# Fitting a nanobody to an LprI-like domain, edit by edit

The surface in question is a patch of helices and the loop that runs on from them. The helices mix hydrophobic side chains with polar and charged ones, while the loop is rich in aspartate and glutamate. The patch belongs to a lysozyme inhibitor LprI-like N-terminal domain-containing protein from Pseudomonadota, and the binder is a 119-residue nanobody. Every structure and binding outcome here is a computed prediction, and none comes from an experiment.

The target sequence: MWALNFNKMNIRFITLFAGVLLCVTANAQTQADLNDDACATYQAADKKLNAVYQQVLKQHQDDVNFTAKLRKAQRAWLAFRDTELEAIYPAANKQVEYGSVYSMCNCLEQTALINQRIEQLSGWLDAEEGDVCQGSR

The starting nanobody: EVKLVESGGGLVQPGGSLRLSCAASGFKFSTPKMGWYRQTPGKQRDLVADILLDVVINYGDSVKGRFTISRDNTKNTVYLQMNSLKPEDTAVYYCARKINRGDGSPYNWGQGTQVTVSS

Structure prediction before any mutation:
Amino acid sequence: MWALNFNKMNIRFITLFAGVLLCVTANAQTQADLNDDACATYQAADKKLNAVYQQVLKQHQDDVNFTAKLRKAQRAWLAFRDTELEAIYPAANKQVEYGSVYSMCNCLEQTALINQRIEQLSGWLDAEEGDVCQGSR
Amino acid sequence: EVKLVESGGGLVQPGGSLRLSCAASGFKFSTPKMGWYRQTPGKQRDLVADILLDVVINYGDSVKGRFTISRDNTKNTVYLQMNSLKPEDTAVYYCARKINRGDGSPYNWGQGTQVTVSS
């Protein structure tokens, strides 16, 4: 019925059919476009995570005991991320079970986990004075 | 002593632009998350944008695509570039230093600068 259609265009009133819709120049996004967008967002989030993580290591570089333990915590978090996604999408053949949306959804889930980890790591960059539970942060 | 001083507010026509600045002192500027908030009378201060380092940036939904937060660590200054301004952007805008740990609540506030978008 509806072919996915092209060009970034101004969909104002899709119902504005005066001039008969020949003005619907919306770029219909394909599933491939949505997958690419989601996974580009994931790649950007991953770069941000690495930047925050490296800044924490740099700021605390003189505390070898802490940086060793943080590196271990980060490896465990990466393992958690990977196994969490396997629990969300457990099928051996992702394409067969989940179809063409799998790549988009997987990247969105990774982005969500990454954003949470960034917030956790940011606690080592600045801390509230007087927090009795601050620890190394 | 932490000090945050906003500037750059004013009256602007709808569709116009303004650039807010926040000069900071009294803390290590480069590492805390910094933010811009806004408040209309009778309402709570709402997040407009925040920035951690130069790379982790969040925007409120109503300003995404129109506003840009940035920071200059050499000048200890955070900026908010506001484009395509609408009457609903009228508010007092506050600069904030945020707590990175906990609920992320602002810990220090500036005195605010008025932005008025009106014909």

Numbering runs sequentially along each chain, without an antibody scheme. Target residues are labelled as such, and all others belong to the nanobody, whose binding loops are CDR1, CDR2 and CDR3. A script picks the edits, and each mutant is ranked against the best variant so far, called the working design.

## T31R

T31 sits in CDR1 and has no reliable contacts, because the starting design cannot be placed on the target with confidence. Compared with that design, the T31R mutant is predicted to bind worse. Its placement is also uncertain, so no contact explains the result, and threonine stays.

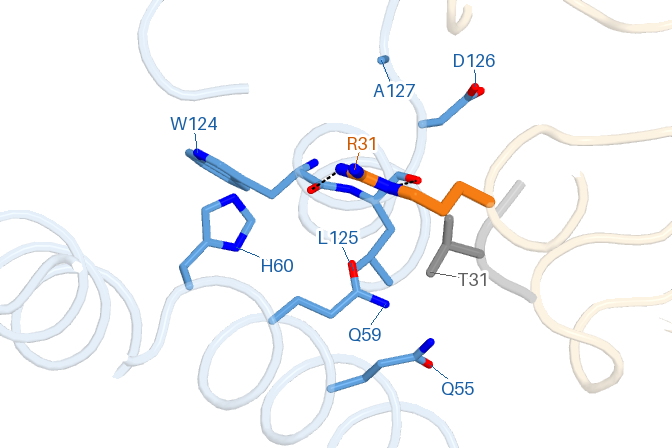
T31R, with the old side chain in gray, the new one in orange, and target residues including Q55, L125 and D126 in blue. Only one of the repeated predictions is pictured each time, with dashes for its possible hydrogen bonds; some don't hold up in repeat predictions, and the text doesn't count them.

## N100P

This edit puts a rigid proline into CDR3 in place of N100, which has no assignable partner. Predicted binding is diminished. The mutant still lacks a dependable pose from which to read a reason, and the edit is set aside.

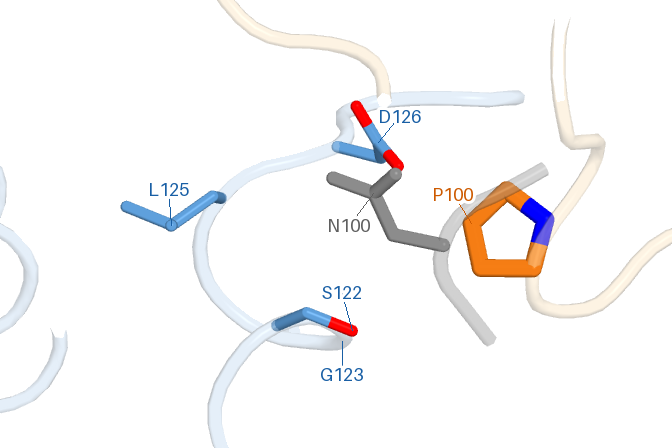
N100P beside target S122, G123, L125 and D126.

## P32S, N100K and G104Y

P32 in CDR1 becomes serine, while N100 and G104 in CDR3 become lysine and tyrosine. None has known contacts beforehand. Predicted affinity goes down. With the pose unresolved, the cost cannot be traced to any one edit, and the start remains the working design.

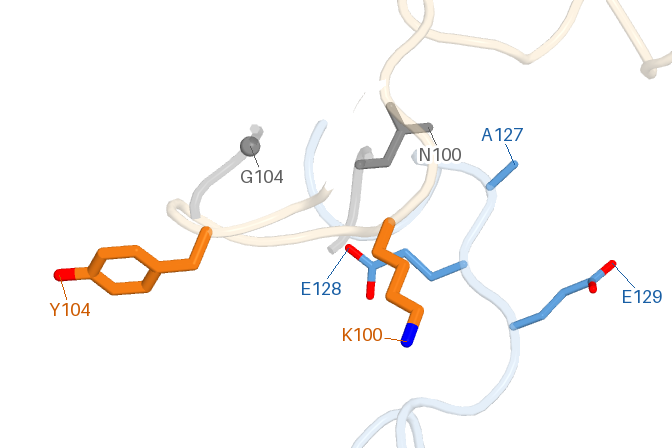
N100K and G104Y near target A127, E128 and E129, with the old binder laid onto the new pose.

## I99K

Hydrophobic I99 in CDR3, likewise without a defined partner, becomes a positively charged lysine. The thing to know about I99K is that it greatly strengthens the predicted interaction.

The nanobody now has a credible pose, with K99 lying against target E128 and forming a salt bridge to it. A complementary charge plausibly helps locate CDR3 on the acidic loop. This mutant becomes the working design.

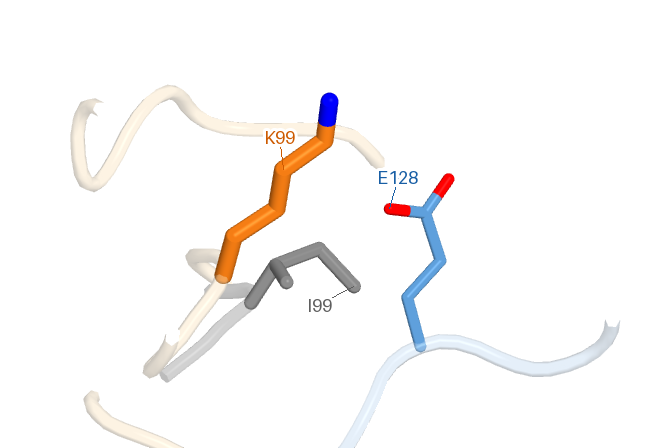
I99K next to target E128.

## K99I, D103Y and P106I

K99, the partner of target E128, reverts to isoleucine. Further along CDR3, D103 and P106, neither in lasting contact with the target, become tyrosine and isoleucine. As far as predicted binding goes, the combination is beneficial, and all three edits carry forward.

The pose shifts. I99 rests against target D126 and E128, and I106 grazes the latter. Y103 hydrogen-bonds to target D131 and leans on target C133. T31, R97 and R101 gain hydrogen bonds to the backbone of target L125, A127 and G123, respectively. Meanwhile, T31 lets go of target D126, and the backbone of N100 loses its bond to target S122.

Removing an aspartate near an acidic loop may help, though no edit is isolated. In this setting, the design evidently manages without the lysine's salt bridge.

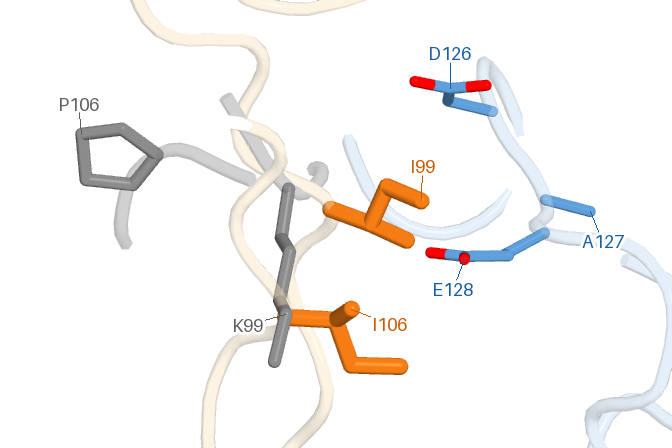
K99I and P106I with target D126, A127 and E128.

## R97Y and Y103S

In CDR3, R97 forms a salt bridge with target D126 and bonds to the backbone of target A127, while Y103 meets target D131 and C133. With tyrosine at 97 and serine at 103, computed affinity falls sharply.

No reliable pose remains. Tyrosine lacks arginine's charge and serine lacks tyrosine's reach, so either edit could loosen the hold on the loop. Both are dropped.

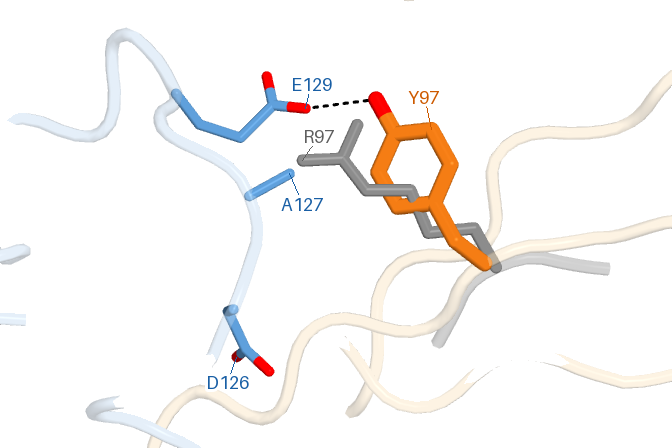
R97Y alongside target D126, A127 and E129.

## N100P and N108Y

N100 now hydrogen-bonds to target E119 and S122, and N108, at the end of CDR3, only brushes target E128. Set against the working design, the mutant with proline and tyrosine at these positions is predicted to bind better, and it takes over.

P100 sits against target E119, while Y108 both lies along target E128 and hydrogen-bonds to it. Proline alone is unfavorable in the starting design, so either the changed setting suits it or the longer reach of Y108 outweighs its cost.

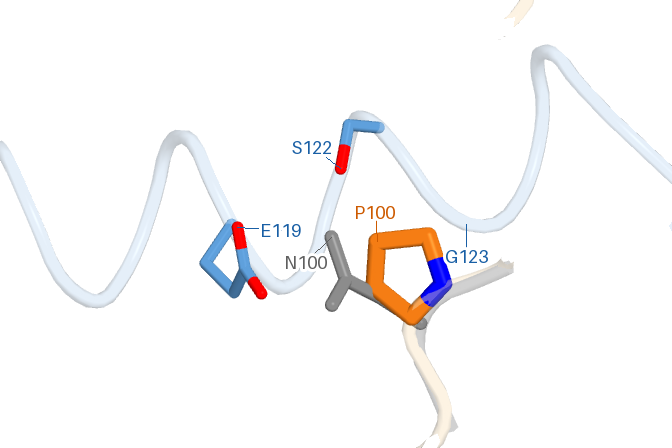
N100P with target E119, S122 and G123.

## K28D, K33S and L52I

In CDR1, K28 skims target Q59 and K33 forms a salt bridge with target E119. In CDR2, L52 nestles against target V52 and S122. When they become aspartate, serine and isoleucine, predicted binding is greatly diminished, and the working design stands.

Neither D28 nor S33 keeps a steady contact, and I52 retains only target S122. Contacts rearrange around V55 and V56, and R101 loses a bond to the backbone of target D126. Shedding positive charge opposite an acidic surface is a likely cost, but the branched shape of I52 may contribute too.

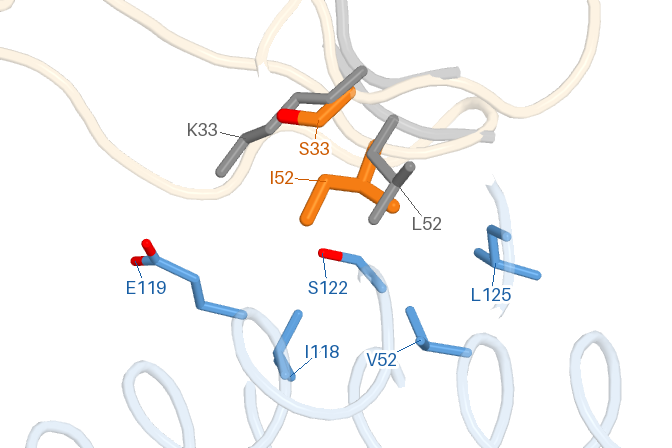
L52I and K33S among target V52, I118, E119, S122 and L125.

## T31M and L52F

T31 touches target L125 and hydrogen-bonds to its backbone, while L52 lies against target V52 and S122. They grow into methionine and phenylalanine. Predicted affinity is far down, and neither edit is kept.

The mutant cannot be placed with confidence. Methionine has no hydroxyl to offer the target backbone, and either larger side chain might crowd the helices.

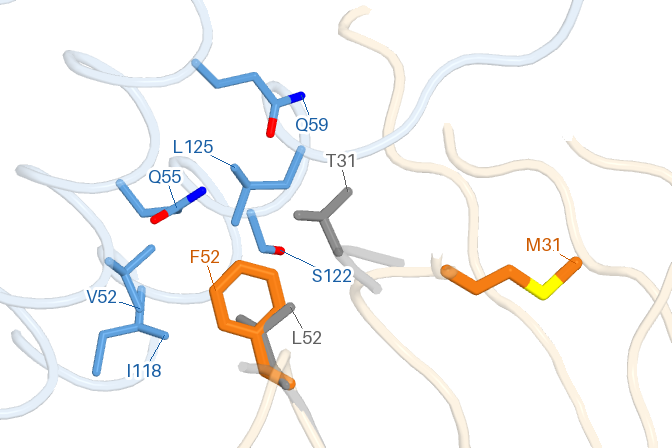
L52F and T31M near target V52, S122 and L125, with the mutant laid onto the earlier design's pose.

## I99Y and P100Y

Tyrosines replace I99, which touches target D126 and E128, and P100, which touches target E119. Together, they leave the predicted interaction about where it is.

Y99 spreads across target D126, A127, E128 and D131, hydrogen-bonding to target D131 and the backbone of target E128. Y100 reaches target E119 and Q120. However, Y103 loses target C133 and I106 loses target E128, so gains and losses may cancel. The working design is unchanged.

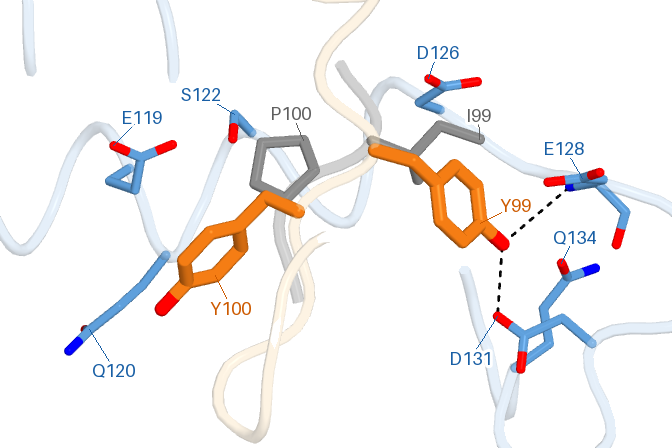
I99Y and P100Y with target residues including E119, Q120, D126, E128 and D131.

## T31R and I99Y

T31, bonded to the backbone of target L125, becomes arginine, and I99, against target D126 and E128, becomes tyrosine. For predicted binding, this pair is strongly detrimental, and it is discarded.

The pose becomes uncertain. Suspicion falls on the bulky R31, since it is also unfavorable in the starting design and Y99 is tolerated beside Y100. Still, neither edit is tested alone in this background.

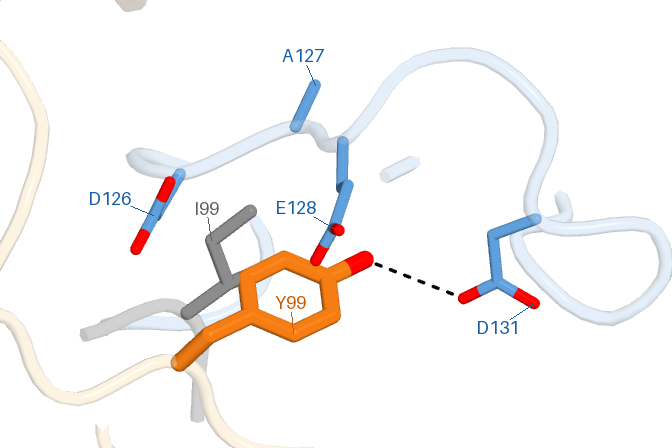
I99Y beside target D126, A127, E128 and D131.

## K33T and I99L

Threonine replaces K33, the salt-bridge partner of target E119, and leucine replaces I99 beside target D126 and E128. With these edits, predicted affinity falls steeply, so neither carries forward.

T33 only grazes target S122, and L99 touches target D126 and A127. R101 loses its bond to the backbone of target D126, and I106 parts from target E128. This echoes the mutant containing K33S and suggests that the salt bridge matters, though leucine may also unsettle CDR3.

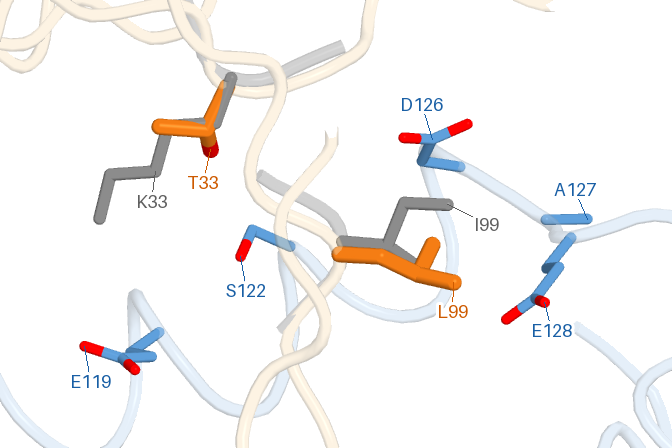
I99L and K33T with target E119, S122, D126, A127 and E128.

## L53T and Y108I

L53 in CDR2 fits against target V52, Q55 and L125, and Y108 holds target E128. Weighed against the working design, the mutant with threonine and isoleucine in their places is predicted to bind far worse.

It has no trustworthy pose and is set aside. Threonine offers less hydrophobic surface, and isoleucine cannot make tyrosine's hydrogen bond, so either could be responsible.

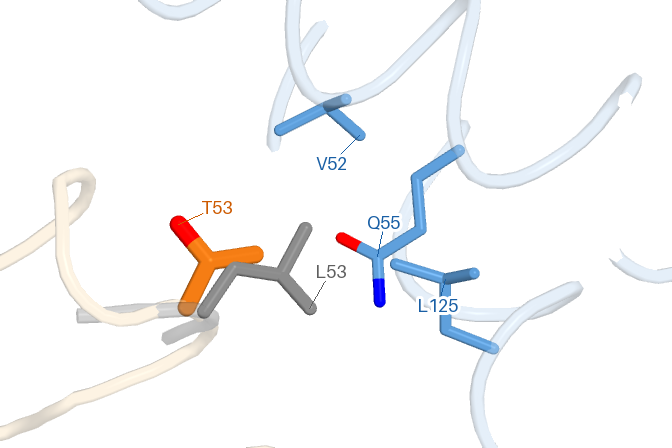
L53T facing target V52, Q55 and L125.

## K33R, R97Q and Y108H

K33, R97 and Y108 engage target E119, D126 and E128, respectively, and here become arginine, glutamine and histidine. Modelled binding is much diminished, leaving the working design in place.

R33 keeps the salt bridge and adds hydrogen bonds to target S122 and, through its backbone, target D126. Q97 makes only a hydrogen bond to target D126, and H108 bonds to target E128 without lying against it. CDR1 also rearranges: K28 meets target A127 and F29 meets target Q59 and H60, while T31 loses its bond to target L125 and P32 leaves target D126.

Added contacts need not mean a better interface. The lost charge at 97 is one plausible cause, but it is not isolated.

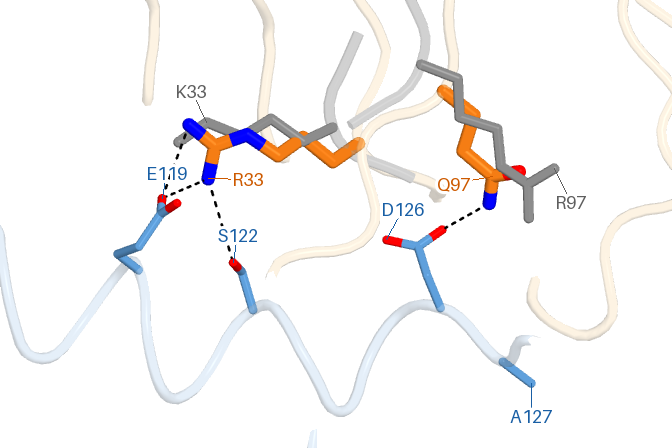
K33R and R97Q with target E119, S122, D126 and A127.

## R97K and R101W

Lysine replaces R97, the partner of target D126 and A127. Tryptophan replaces R101 in CDR3, which bonds to the backbone of target G123 and D126, forms a salt bridge with target D131, and lies against the like-charged target R137. Predicted affinity drops a long way, and both arginines stay.

The mutant has no settled placement. Arginine combines charge with a flat array of hydrogen-bond donors, and probably neither replacement reproduces that fit.

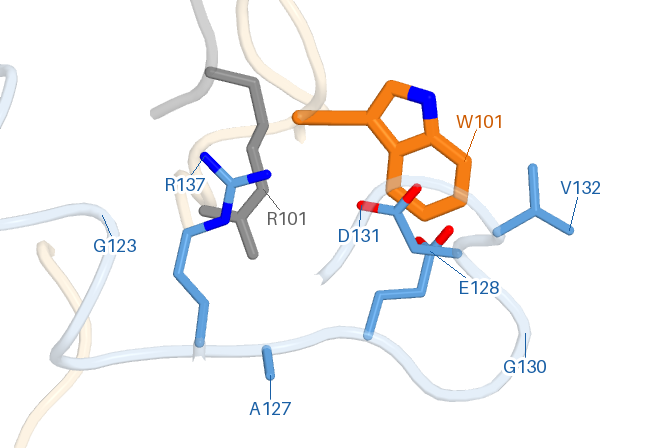
R101W near target G123, D131 and R137, with the mutant laid onto the earlier design's pose.

## K28N and V56W

K28, in glancing contact with target Q59, becomes asparagine. V56 in CDR2, resting on target K48 and I118, becomes tryptophan. These edits weaken the predicted interaction and are not kept.

N28 has no lasting partner. W56 retains target I118 but trades target K48 for target N115 and E119. The large ring may fit less well, or the lost positive charge may matter. The contacts do not settle which.

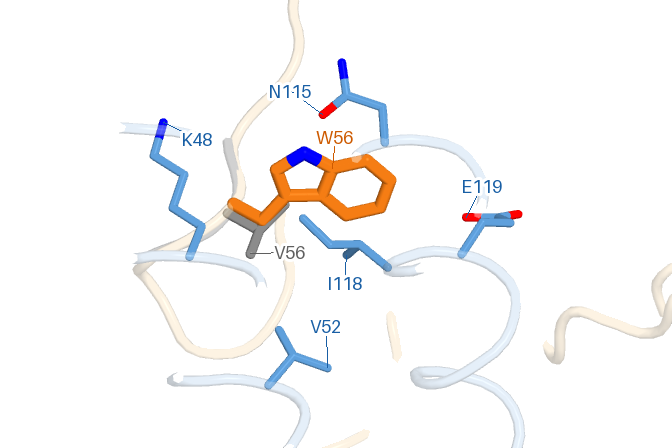
V56W among target K48, V52, N115, I118 and E119.

## I99R

I99, lying against target D126 and E128, becomes arginine. As far as predicted binding goes, the edit is strongly detrimental, and isoleucine stays.

R99 touches target E128 and forms a salt bridge with it, just as K99 does in the earlier mutant. But R101 loses its bond to the backbone of target G123, Y103 leaves target C133, and I106 leaves target E128. A long, charged side chain here seems to help a binder that has no settled pose, yet disturb a CDR3 that is already well seated.

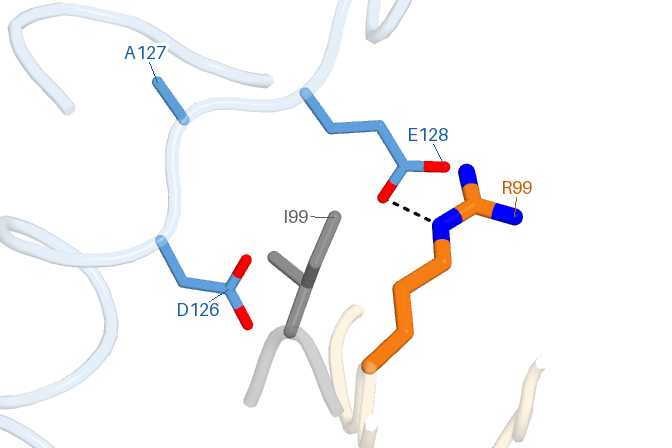
I99R beside target D126, A127 and E128.

## The resulting design

The best design overall carries N100P, D103Y, P106I and N108Y, all in CDR3. It is predicted to bind far better than the start, and its interface is modelled with confidence.

Its sequence: EVKLVESGGGLVQPGGSLRLSCAASGFKFSTPKMGWYRQTPGKQRDLVADILLDVVINYGDSVKGRFTISRDNTKNTVYLQMNSLKPEDTAVYYCARKIPRGYGSIYYWGQGTQVTVSS

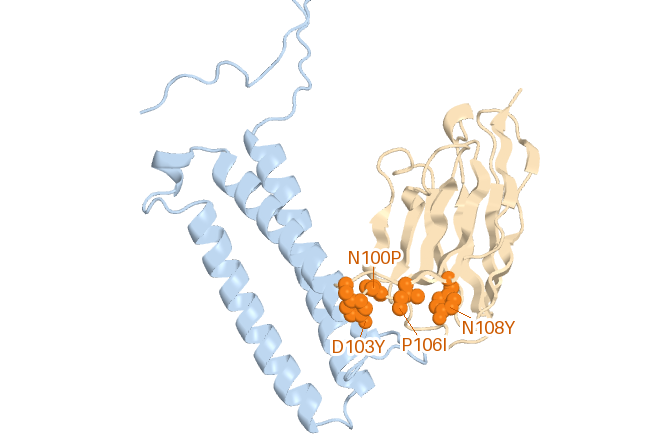
The whole final complex, with the target in pale blue, the binder in pale orange, and side chains that differ from the start as orange spheres.

## What this target wants from a binder

The predictions favor well-placed positive charge: K33 and K98 opposite target E119, R97 opposite target D126, and R101 opposite target D131. Both arginines also hydrogen-bond to the target backbone. Around them, the favored CDR3 has tyrosines at 103 and 108 bonding to target D131 and E128, with I99, P100 and I106 supplying nonpolar contact.

On the helices, the models favor modest side chains: T31 for the backbone of target L125, and aliphatic L52, L53 and V56 for the patch around target V52, I118 and L125. Nearby, P32 rests on target D126.

The predictions argue against added bulk at 31, 52 and 56, smaller residues at 53, 103 and 108, and replacing K33, R97 or R101. Most of that evidence comes from combined edits, so each individual warning is tentative. The cleanest comparison is at 99: once CDR3 is seated, the predictions prefer an isoleucine that preserves its neighbors' contacts to an arginine that adds a salt bridge.